Scientist: The target is a YcfA family protein: MTKKLPRITASEIIKVLEQKGFKLARQSGSHKIYRNAKGLRVTVSFHSGKILHPKLLKSILNDADITVEELRKILKK

The starting antibody Fv, numbered sequentially along each chain, is: VH: EVQLVESGGGLVQPGGSLRLSCAASGFDIINKLMHWVRQAPGKGLEWVGWIFGGDGDTDYADSVKGRFTISADTSKNTAYLQMNSLRAEDTAVYYCAREGRGLDYWGQGTLVTVSS VL: DIQMTQSPSSLSASVGDRVTITCRASQDISDFLAWYQQKPGKAPKLLIYSTSYLRSGVPSRFSGSGSGTDFTLTISSLQPEDFATYYCQQDRGNRFTFGQGTKVEIK

This is the structural model for those sequences.
């Protein structure tokens, strides 16, 4: 079975993306678009302090090619 | 499989209103920018606007601002284009498209004809 | 808004020719440029994103280059199925804009 999905904010997933080599490429309104050197592109809805909806977090992880286990490991550091 | 299906096109008189739908499958629109792009007969592509499914934030081309409204219902995984105060120059095929790495998936389009 | 100007508006070429289409932005868009192919009666298809990355399934004869304001789509050896209209599009700003299109006809 899949590991439990952490309950984290947009700020927290953005830090994870940055550790995985993503950089902010474009910001439109409340959403930010991140890209890495492989051309992967991830959109994050930024609302300060708000816990991401599980579907949003899963979508971000899939687009970034980050597993839940990798996420949990990064967050424990 | 990612699919987008537009519906709601048809014939409408100038000044009238019409609502288009874009039903998405194979992904959730909640974390995607969804776009409307139109193409008048024999003409090029014109961007109409976008919505971010997760928070409802929108932006529009100047040519439609104030007359068109984009909305989304994430529970139905569907985006909408409400078109009011329609003019002859709004006659076009209307596409919805998903923003991923570029506009990577498009629907088949739905024709809107504005004519007396 | 950022204006996108394509050149040429149309061209005719033979199978096997190298075809070059250019796109100029009215201001710096870094590498936020995409190319689309559209055949008559069909929706556009994404070919290239972020200036130079081919979408999965796009033949390697297509390539993109440029940065800032000047961008190029190249078809290294034109095939009969490449008869289409090509559009550049910027996604740097909040509001997207397309070039006017380039119709490629096979001689």
């Amino acid at each position: 079975m899949t590991k439990k999905l952490p309950r984290i904010t947009a700020s927290e997933i953005i830090k994870v993306l940055e550790q995985k080599g993503f950089k902010l490429a474009r910001q439109s309104g409340s959403h930010k678009i991140y890209r890495n050197a492989k051309g992967l592109r991830v959109t994050v809805s930024f609302h300060s302090g708000k816990i991401l909806h599980p579907k949003l977090l899963k979508s971000i992880l899939n687009d970034a090619d980050i597993t839940v286990e990798e996420l949990r490991k990064i967050l424990k550091k | 499989e990612v699919q987008l299906v537009e519906s709601g096109g048809g014939l409408v008189q100038p000044g009238g209103s019409l609502r288009l739908s874009c039903a998405a499958s194979g992904f959730d629109i909640i974390n995607k920018l969804m776009h409307w792009v139109r193409q008048a007969p024999g003409k090029g592509l014109e961007w109409v606007g976008w919505i971010f499914g997760g928070d409802g934030d929108t932006d529009y081309a100047d040519s439609v601002k104030g007359r068109f409204t984009i909305s989304a219902d994430t529970s139905k995984n569907t985006a909408y284009l409400q078109m009011n105060s329609l003019r002859a120059e709004d006659t076009a095929v209307y596409y919805c498209a998903r923003e991923g790495r570029g506009l990577d998936y498009w629907g088949q389009g739905t024709l809107v004809t504005v004519s007396s | 808004d950022i204006q996108m100007t394509q050149s040429p508006s149309s061209l005719s070429a033979s199978v096997g020719d190298r075809v070059t289409i250019t796109c100029r932005a009215s201001q710096d868009i870094s590498d936020f440029l995409a190319w689309y192919q559209q055949k008559p009666g069909k929706a556009p298809k994404l070919l290239i994103y972020s200036t130079s990355y081919l979408r999965s399934g796009v033949p390697s004869r297509f390539s993109g280059s440029g940065s800032g304001t000047d961008f190029t789509l190249t078809i290294s050896s034109l095939q009969p199925e490449d008869f289409a209209t090509y559009y550049c599009q910027q996604d740097r700003g909040n509001r997207f804009t397309f070039g006017q299109g380039t119709k490629v006809e096979i001689k």

Colleague: Every structure and outcome here comes from prediction, with no binding measured.

Scientist: In VL, do G to D at position 93 and F to L at position 96 weaken or strengthen binding?

Colleague: Neither; predicted binding is steady, so the parent stays. In CDR-L3, D93 gains a backbone hydrogen bond with target R26, but the smaller L96 loses the contact phenylalanine made with that arginine. Gains and losses may cancel.

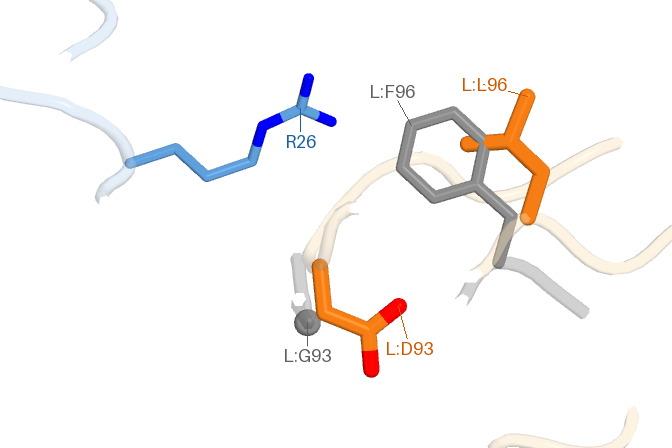
VL G to D at position 93 and F to L at position 96 near target R26, with old side chains gray, new ones orange and target residues blue. Throughout, dashed lines are the polar contacts of just the one model drawn; the discussion ignores those that don't recur across predictions.

Scientist: Is binding enhanced by K to R at VH position 32 with G to H at VL position 93?

Colleague: No, it is essentially unaltered in the prediction, and we keep the parent. Arginine in CDR-H1 preserves lysine's salt bridge to D63 on the target's helix, while VL H93, like glycine, only grazes target R26.

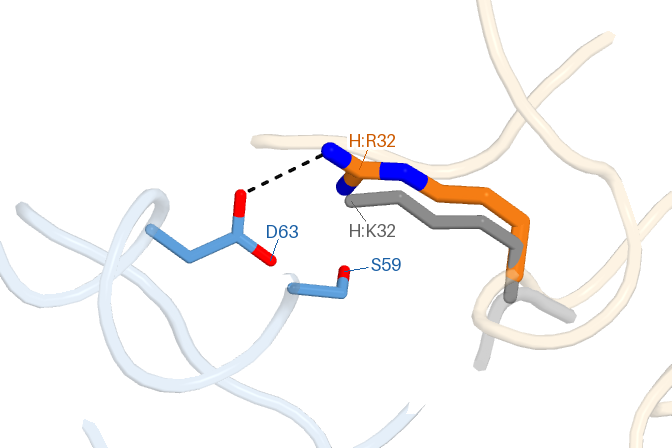
VH K to R at position 32, with target S59 and D63.

Scientist: Which way does binding move with G to L at VH position 100 and G to E at VL position 93?

Colleague: Upward: predicted binding improves, and this becomes the parent. In CDR-H3, glycine only brushed target R41, whereas leucine rests against target D63. VL E93 still hardly meets the target. Nearby bonds rearrange, with VH N31 gaining a hydrogen bond to D63 and VH E99 losing its salt bridge to R41. Leucine plausibly fills a gap, though the pair shares the credit.

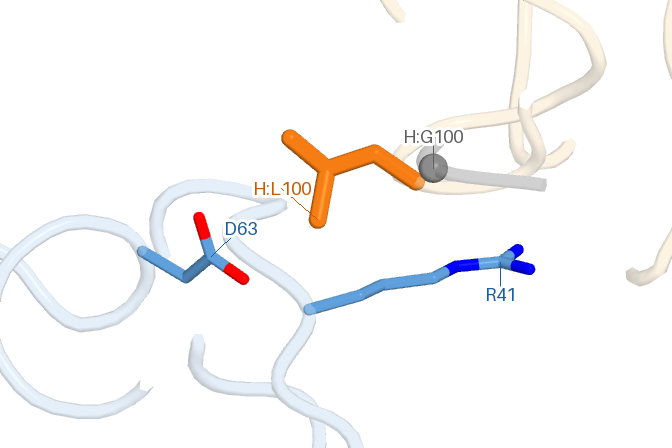
VH G to L at position 100, with target R41 and D63.

Scientist: In VH, do D to E at position 28 and N to K at position 31 weaken or strengthen binding?

Colleague: They weaken it in the model, so the parent stands. The longer E28 forms a salt bridge with target K55. But K31 gives up asparagine's hydrogen bonds to target S59 and D63 and its contact with L56, lying against K55 and S59 instead. That lost fit along the helix may outweigh the new charge pair.

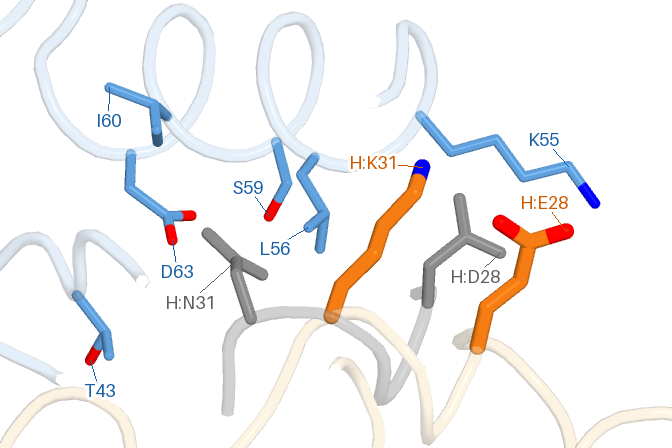
VH D to E at position 28 and N to K at position 31, with target K55, L56, S59 and D63.

Scientist: Is binding enhanced by F to W at position 32 and D to E at position 91, both in VL?

Colleague: Yes, the prediction shows it enhanced, and both carry forward. Phenylalanine in CDR-L1 touched A25 and R35 on the target's strands; tryptophan also reaches R26 and R41. A broad aromatic ring suits the flat, charged ends of arginines, which may explain the gain. E91 keeps aspartate's backbone hydrogen bond with R26 and salt bridge to R41.

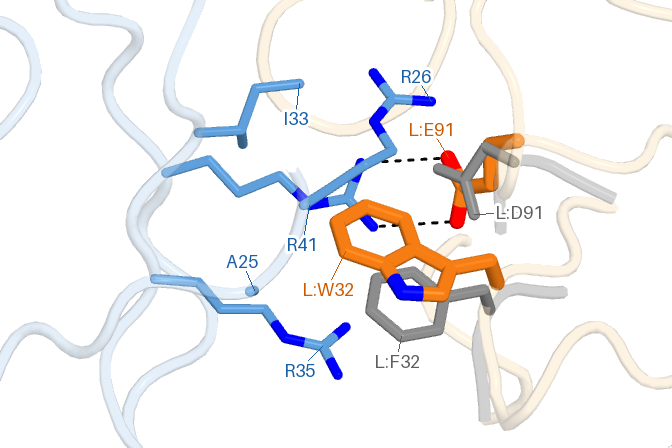
VL F to W at position 32 and D to E at position 91, with target A25, R26, R35 and R41.

Scientist: What direction does binding take with K to R at position 32 and D to N at position 55 in VH?

Colleague: Downward: computed binding deteriorates, and neither is kept. R32 holds the salt bridge to target D63 but drops lysine's hydrogen bond to S59. In CDR-H2, N55 loses the negative charge and trades a hydrogen bond with target H31 for one with S30. VH N31 also lets go of D63. Arginine was tolerated earlier, which casts suspicion on N55, but the parent has changed since.

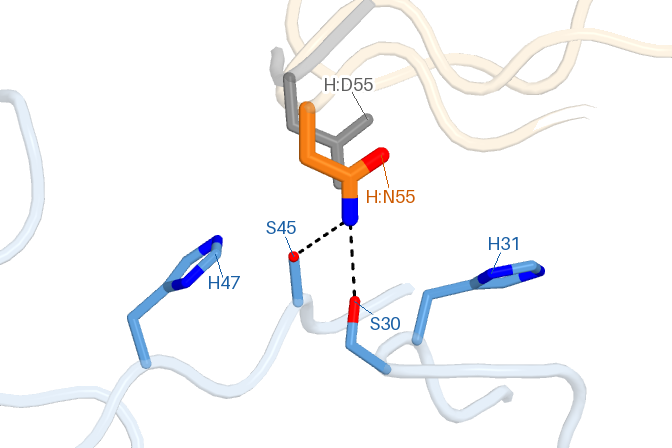
VH D to N at position 55, with target S30, H31 and S45.

Scientist: Do N to D at VH position 31 and R to L at VL position 92 weaken or strengthen binding?

Colleague: They are predicted to weaken it, leaving the parent in place. VH D31 keeps the hydrogen bond to target S59, but where asparagine bonded to target D63, negative charges now face each other. Repulsion is the likely cost, since VL position 92 scarcely touches the target with either residue.

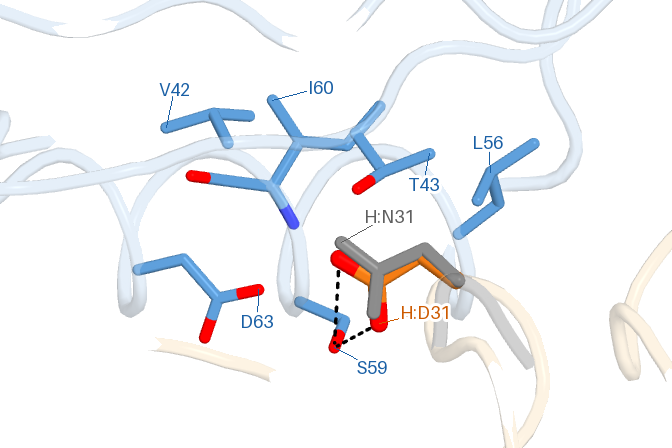
VH N to D at position 31, with target L56, S59 and D63.

Scientist: Is binding enhanced by L to F at VH position 33?

Colleague: Yes, modelled binding is enhanced, giving a new parent. Leucine made no lasting target contact from this CDR-H1 position, whereas phenylalanine lies against target H31. This substitution comes alone, so it earns the credit, probably because its larger ring reaches the histidine.

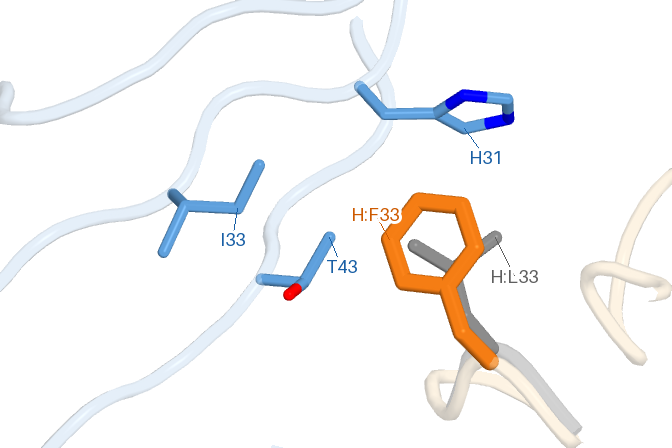
VH L to F at position 33, with target H31, I33 and T43.

Scientist: Which way does binding go with G to Y at VH position 54 and S to T at VL position 50?

Colleague: Upward: it is expected to improve, and both join the parent. Glycine offered the target nothing, while tyrosine extends from CDR-H2 onto target H53 and L56. In CDR-L2, T50 keeps serine's hydrogen bond to target R41 but loses the one to R35. VH N31 shifts its hydrogen bonding from target S59 and D63 to the backbone of T43. The newly covered surface seems the likelier benefit, though neither substitution is isolated.

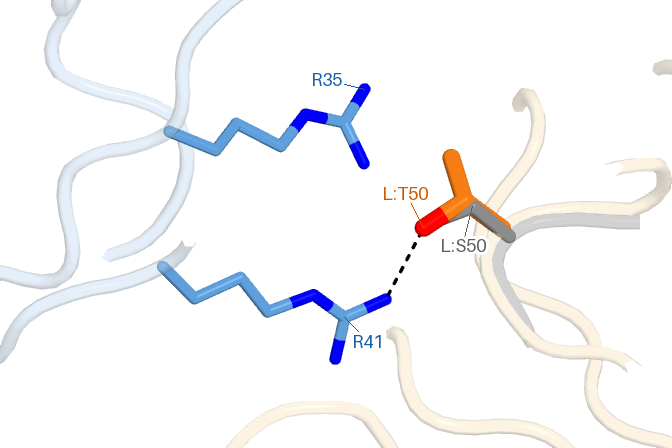
VL S to T at position 50, with target R35 and R41.

Scientist: In VH, do N to F at position 31 and K to P at position 32 weaken or strengthen binding?

Colleague: They weaken predicted binding greatly, so we stay with the parent. F31 lies along the target's helix, but its side chain cannot replace asparagine's bond to the target T43 backbone. P32 loses lysine's bonds to target S59 and D63. VH I30 and L100 also lose their helix contacts, suggesting that proline may reshape the loop as well.

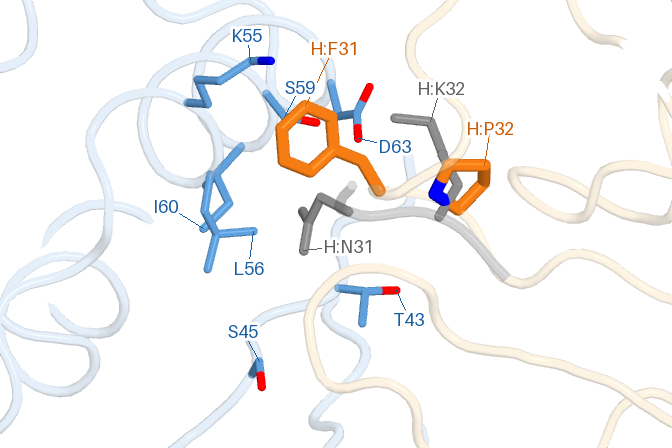
VH N to F at position 31 and K to P at position 32, with target T43, K55, L56, S59 and D63.

Scientist: Is binding enhanced by R to Y at VH position 101?

Colleague: No, it is diminished in the model, and arginine stays. Both side chains lie against target L40 and R41 from CDR-H3. Framework residue VL Y49 loses its contact and hydrogen bond with target G39, so the rigid ring may disturb a neighbour.

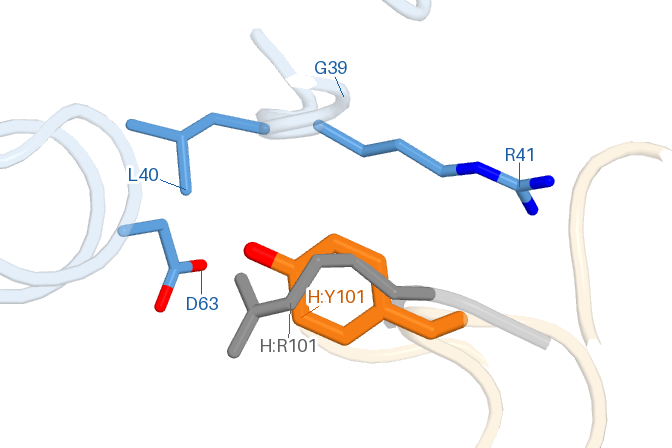
VH R to Y at position 101, with target G39, L40 and R41.

Scientist: What direction does binding take with L to K at VH position 100 and N to E at VL position 94?

Colleague: Downward: predicted binding deteriorates, and both are dropped. Lysine keeps leucine's contact with target D63 and adds a salt bridge, while VL E94 bonds to target S28, which asparagine only skimmed. VL Y49 loses its bond to target G39, but the contacts don't really explain the decline. Removing water from the new charges might cost more than their bonds repay.

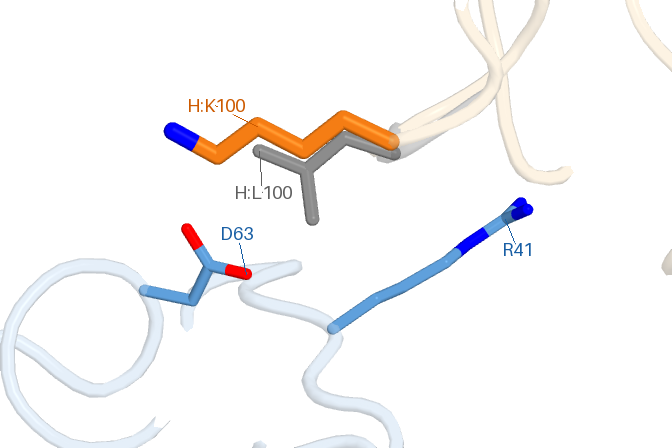
VH L to K at position 100, with target R41 and D63.

Scientist: Do F to Y at VH position 33 and W to I at VL position 32 weaken or strengthen binding?

Colleague: They weaken it sharply in the prediction, and the parent holds. VH Y33 stays against target H31 and adds a hydrogen bond. VL I32, however, loses all of tryptophan's contacts with target A25, R26, R35 and R41. Removing that ring is the probable cause, though the tyrosine is not tested alone.

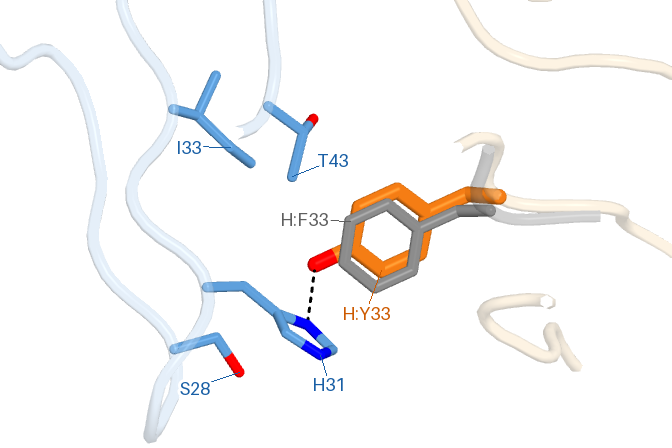
VH F to Y at position 33, with target H31.

Scientist: Is binding enhanced by E to D at VL position 91?

Colleague: No, computed binding is essentially unaltered, so glutamate stays. Either acid bonds with target R26 through the backbone and pairs with R41. This reversal suggests that VL W32 supplied the earlier gain. VL Y49 again loses its bond to target G39, so that loss alone probably doesn't explain the other declines.

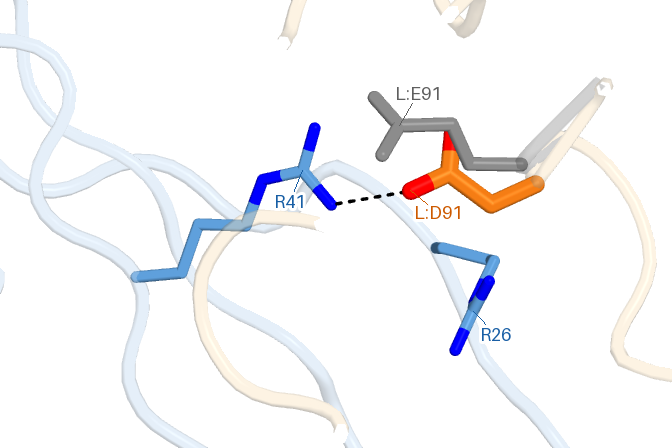
VL E to D at position 91, with target R26 and R41.

Scientist: Which way does binding move with F to Y at VH position 52?

Colleague: Downward: modelled binding deteriorates, so phenylalanine remains. Both rings touch target H31 and T43, but VH N31 swings from the T43 backbone back to target S59 and D63. The added hydroxyl finds no bonding partner on the target and may crowd this spot.

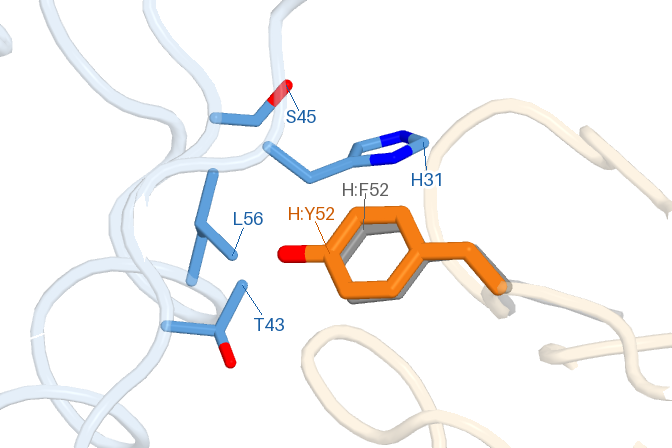
VH F to Y at position 52, with target H31, T43 and S45.

Scientist: Do F to T at VH position 52 and R to Y at VL position 92 weaken or strengthen binding?

Colleague: They weaken predicted binding by a wide margin, and neither is kept. Threonine still meets target H31 but no longer reaches T43, and VH N31 loses its hold on target T43 and L56. VL position 92 remains peripheral, so the missing VH ring is the likelier cause.

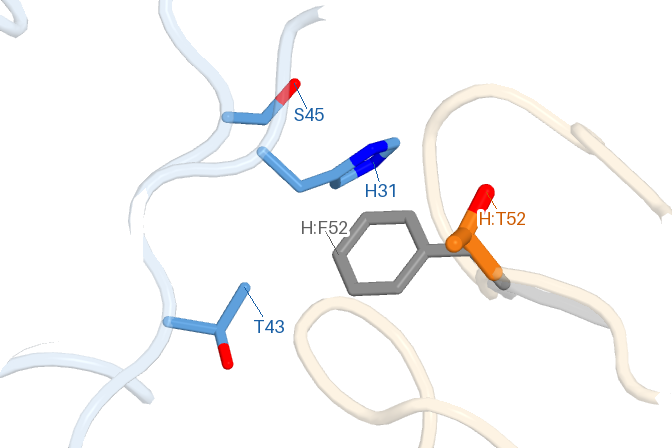
VH F to T at position 52, with target H31, T43 and S45.

Scientist: Which design is best overall?

Colleague: The parent formed when VH Y54 and VL T50 come in. It also carries VH F33 and L100 and VL W32, E91 and E93. Its modelled interface is confident, and it is predicted to bind far better than the start: VH: EVQLVESGGGLVQPGGSLRLSCAASGFDIINKFMHWVRQAPGKGLEWVGWIFGYDGDTDYADSVKGRFTISADTSKNTAYLQMNSLRAEDTAVYYCARELRGLDYWGQGTLVTVSS VL: DIQMTQSPSSLSASVGDRVTITCRASQDISDWLAWYQQKPGKAPKLLIYTTSYLRSGVPSRFSGSGSGTDFTLTISSLQPEDFATYYCQQERENRFTFGQGTKVEIK

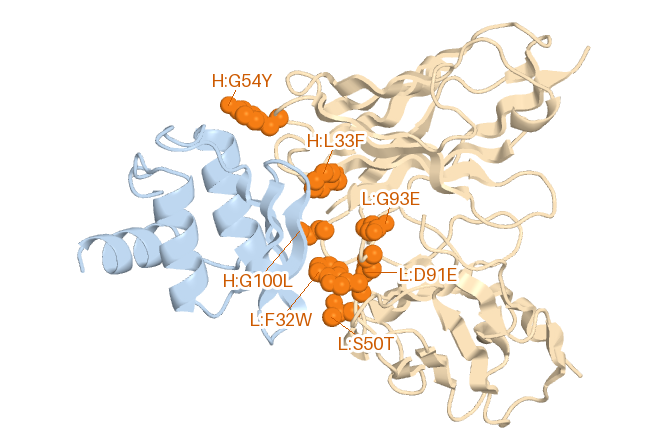
The final complex, with the target pale blue, the binder pale orange and side chains that differ from the start as orange spheres.

Scientist: What does this target want from a binder?

Colleague: The predictions favor aromatic cover with well-placed polar anchors. The target's arginine-rich strands suit tryptophan at VL 32 and an acid of either length at VL 91, with VL D31 and VH E99 pairing with target R35 and R26. Around target H31, they favor phenylalanine at VH 33 and 52, and probably aspartate at VH 55. Toward the helix, they favor tyrosine at VH 54, leucine at VH 100, asparagine at VH 31 and a positive charge at VH 32, although much of that evidence comes from paired substitutions. At VH 101, arginine is preferred to tyrosine.

They argue against shrinking the rings at VL 32 or VH 52, adding a hydroxyl at VH 52, placing an acid beside target D63, or replacing VH N31 and K32 with nonpolar residues. An extra salt bridge or hydrogen bond does not by itself promise better predicted binding.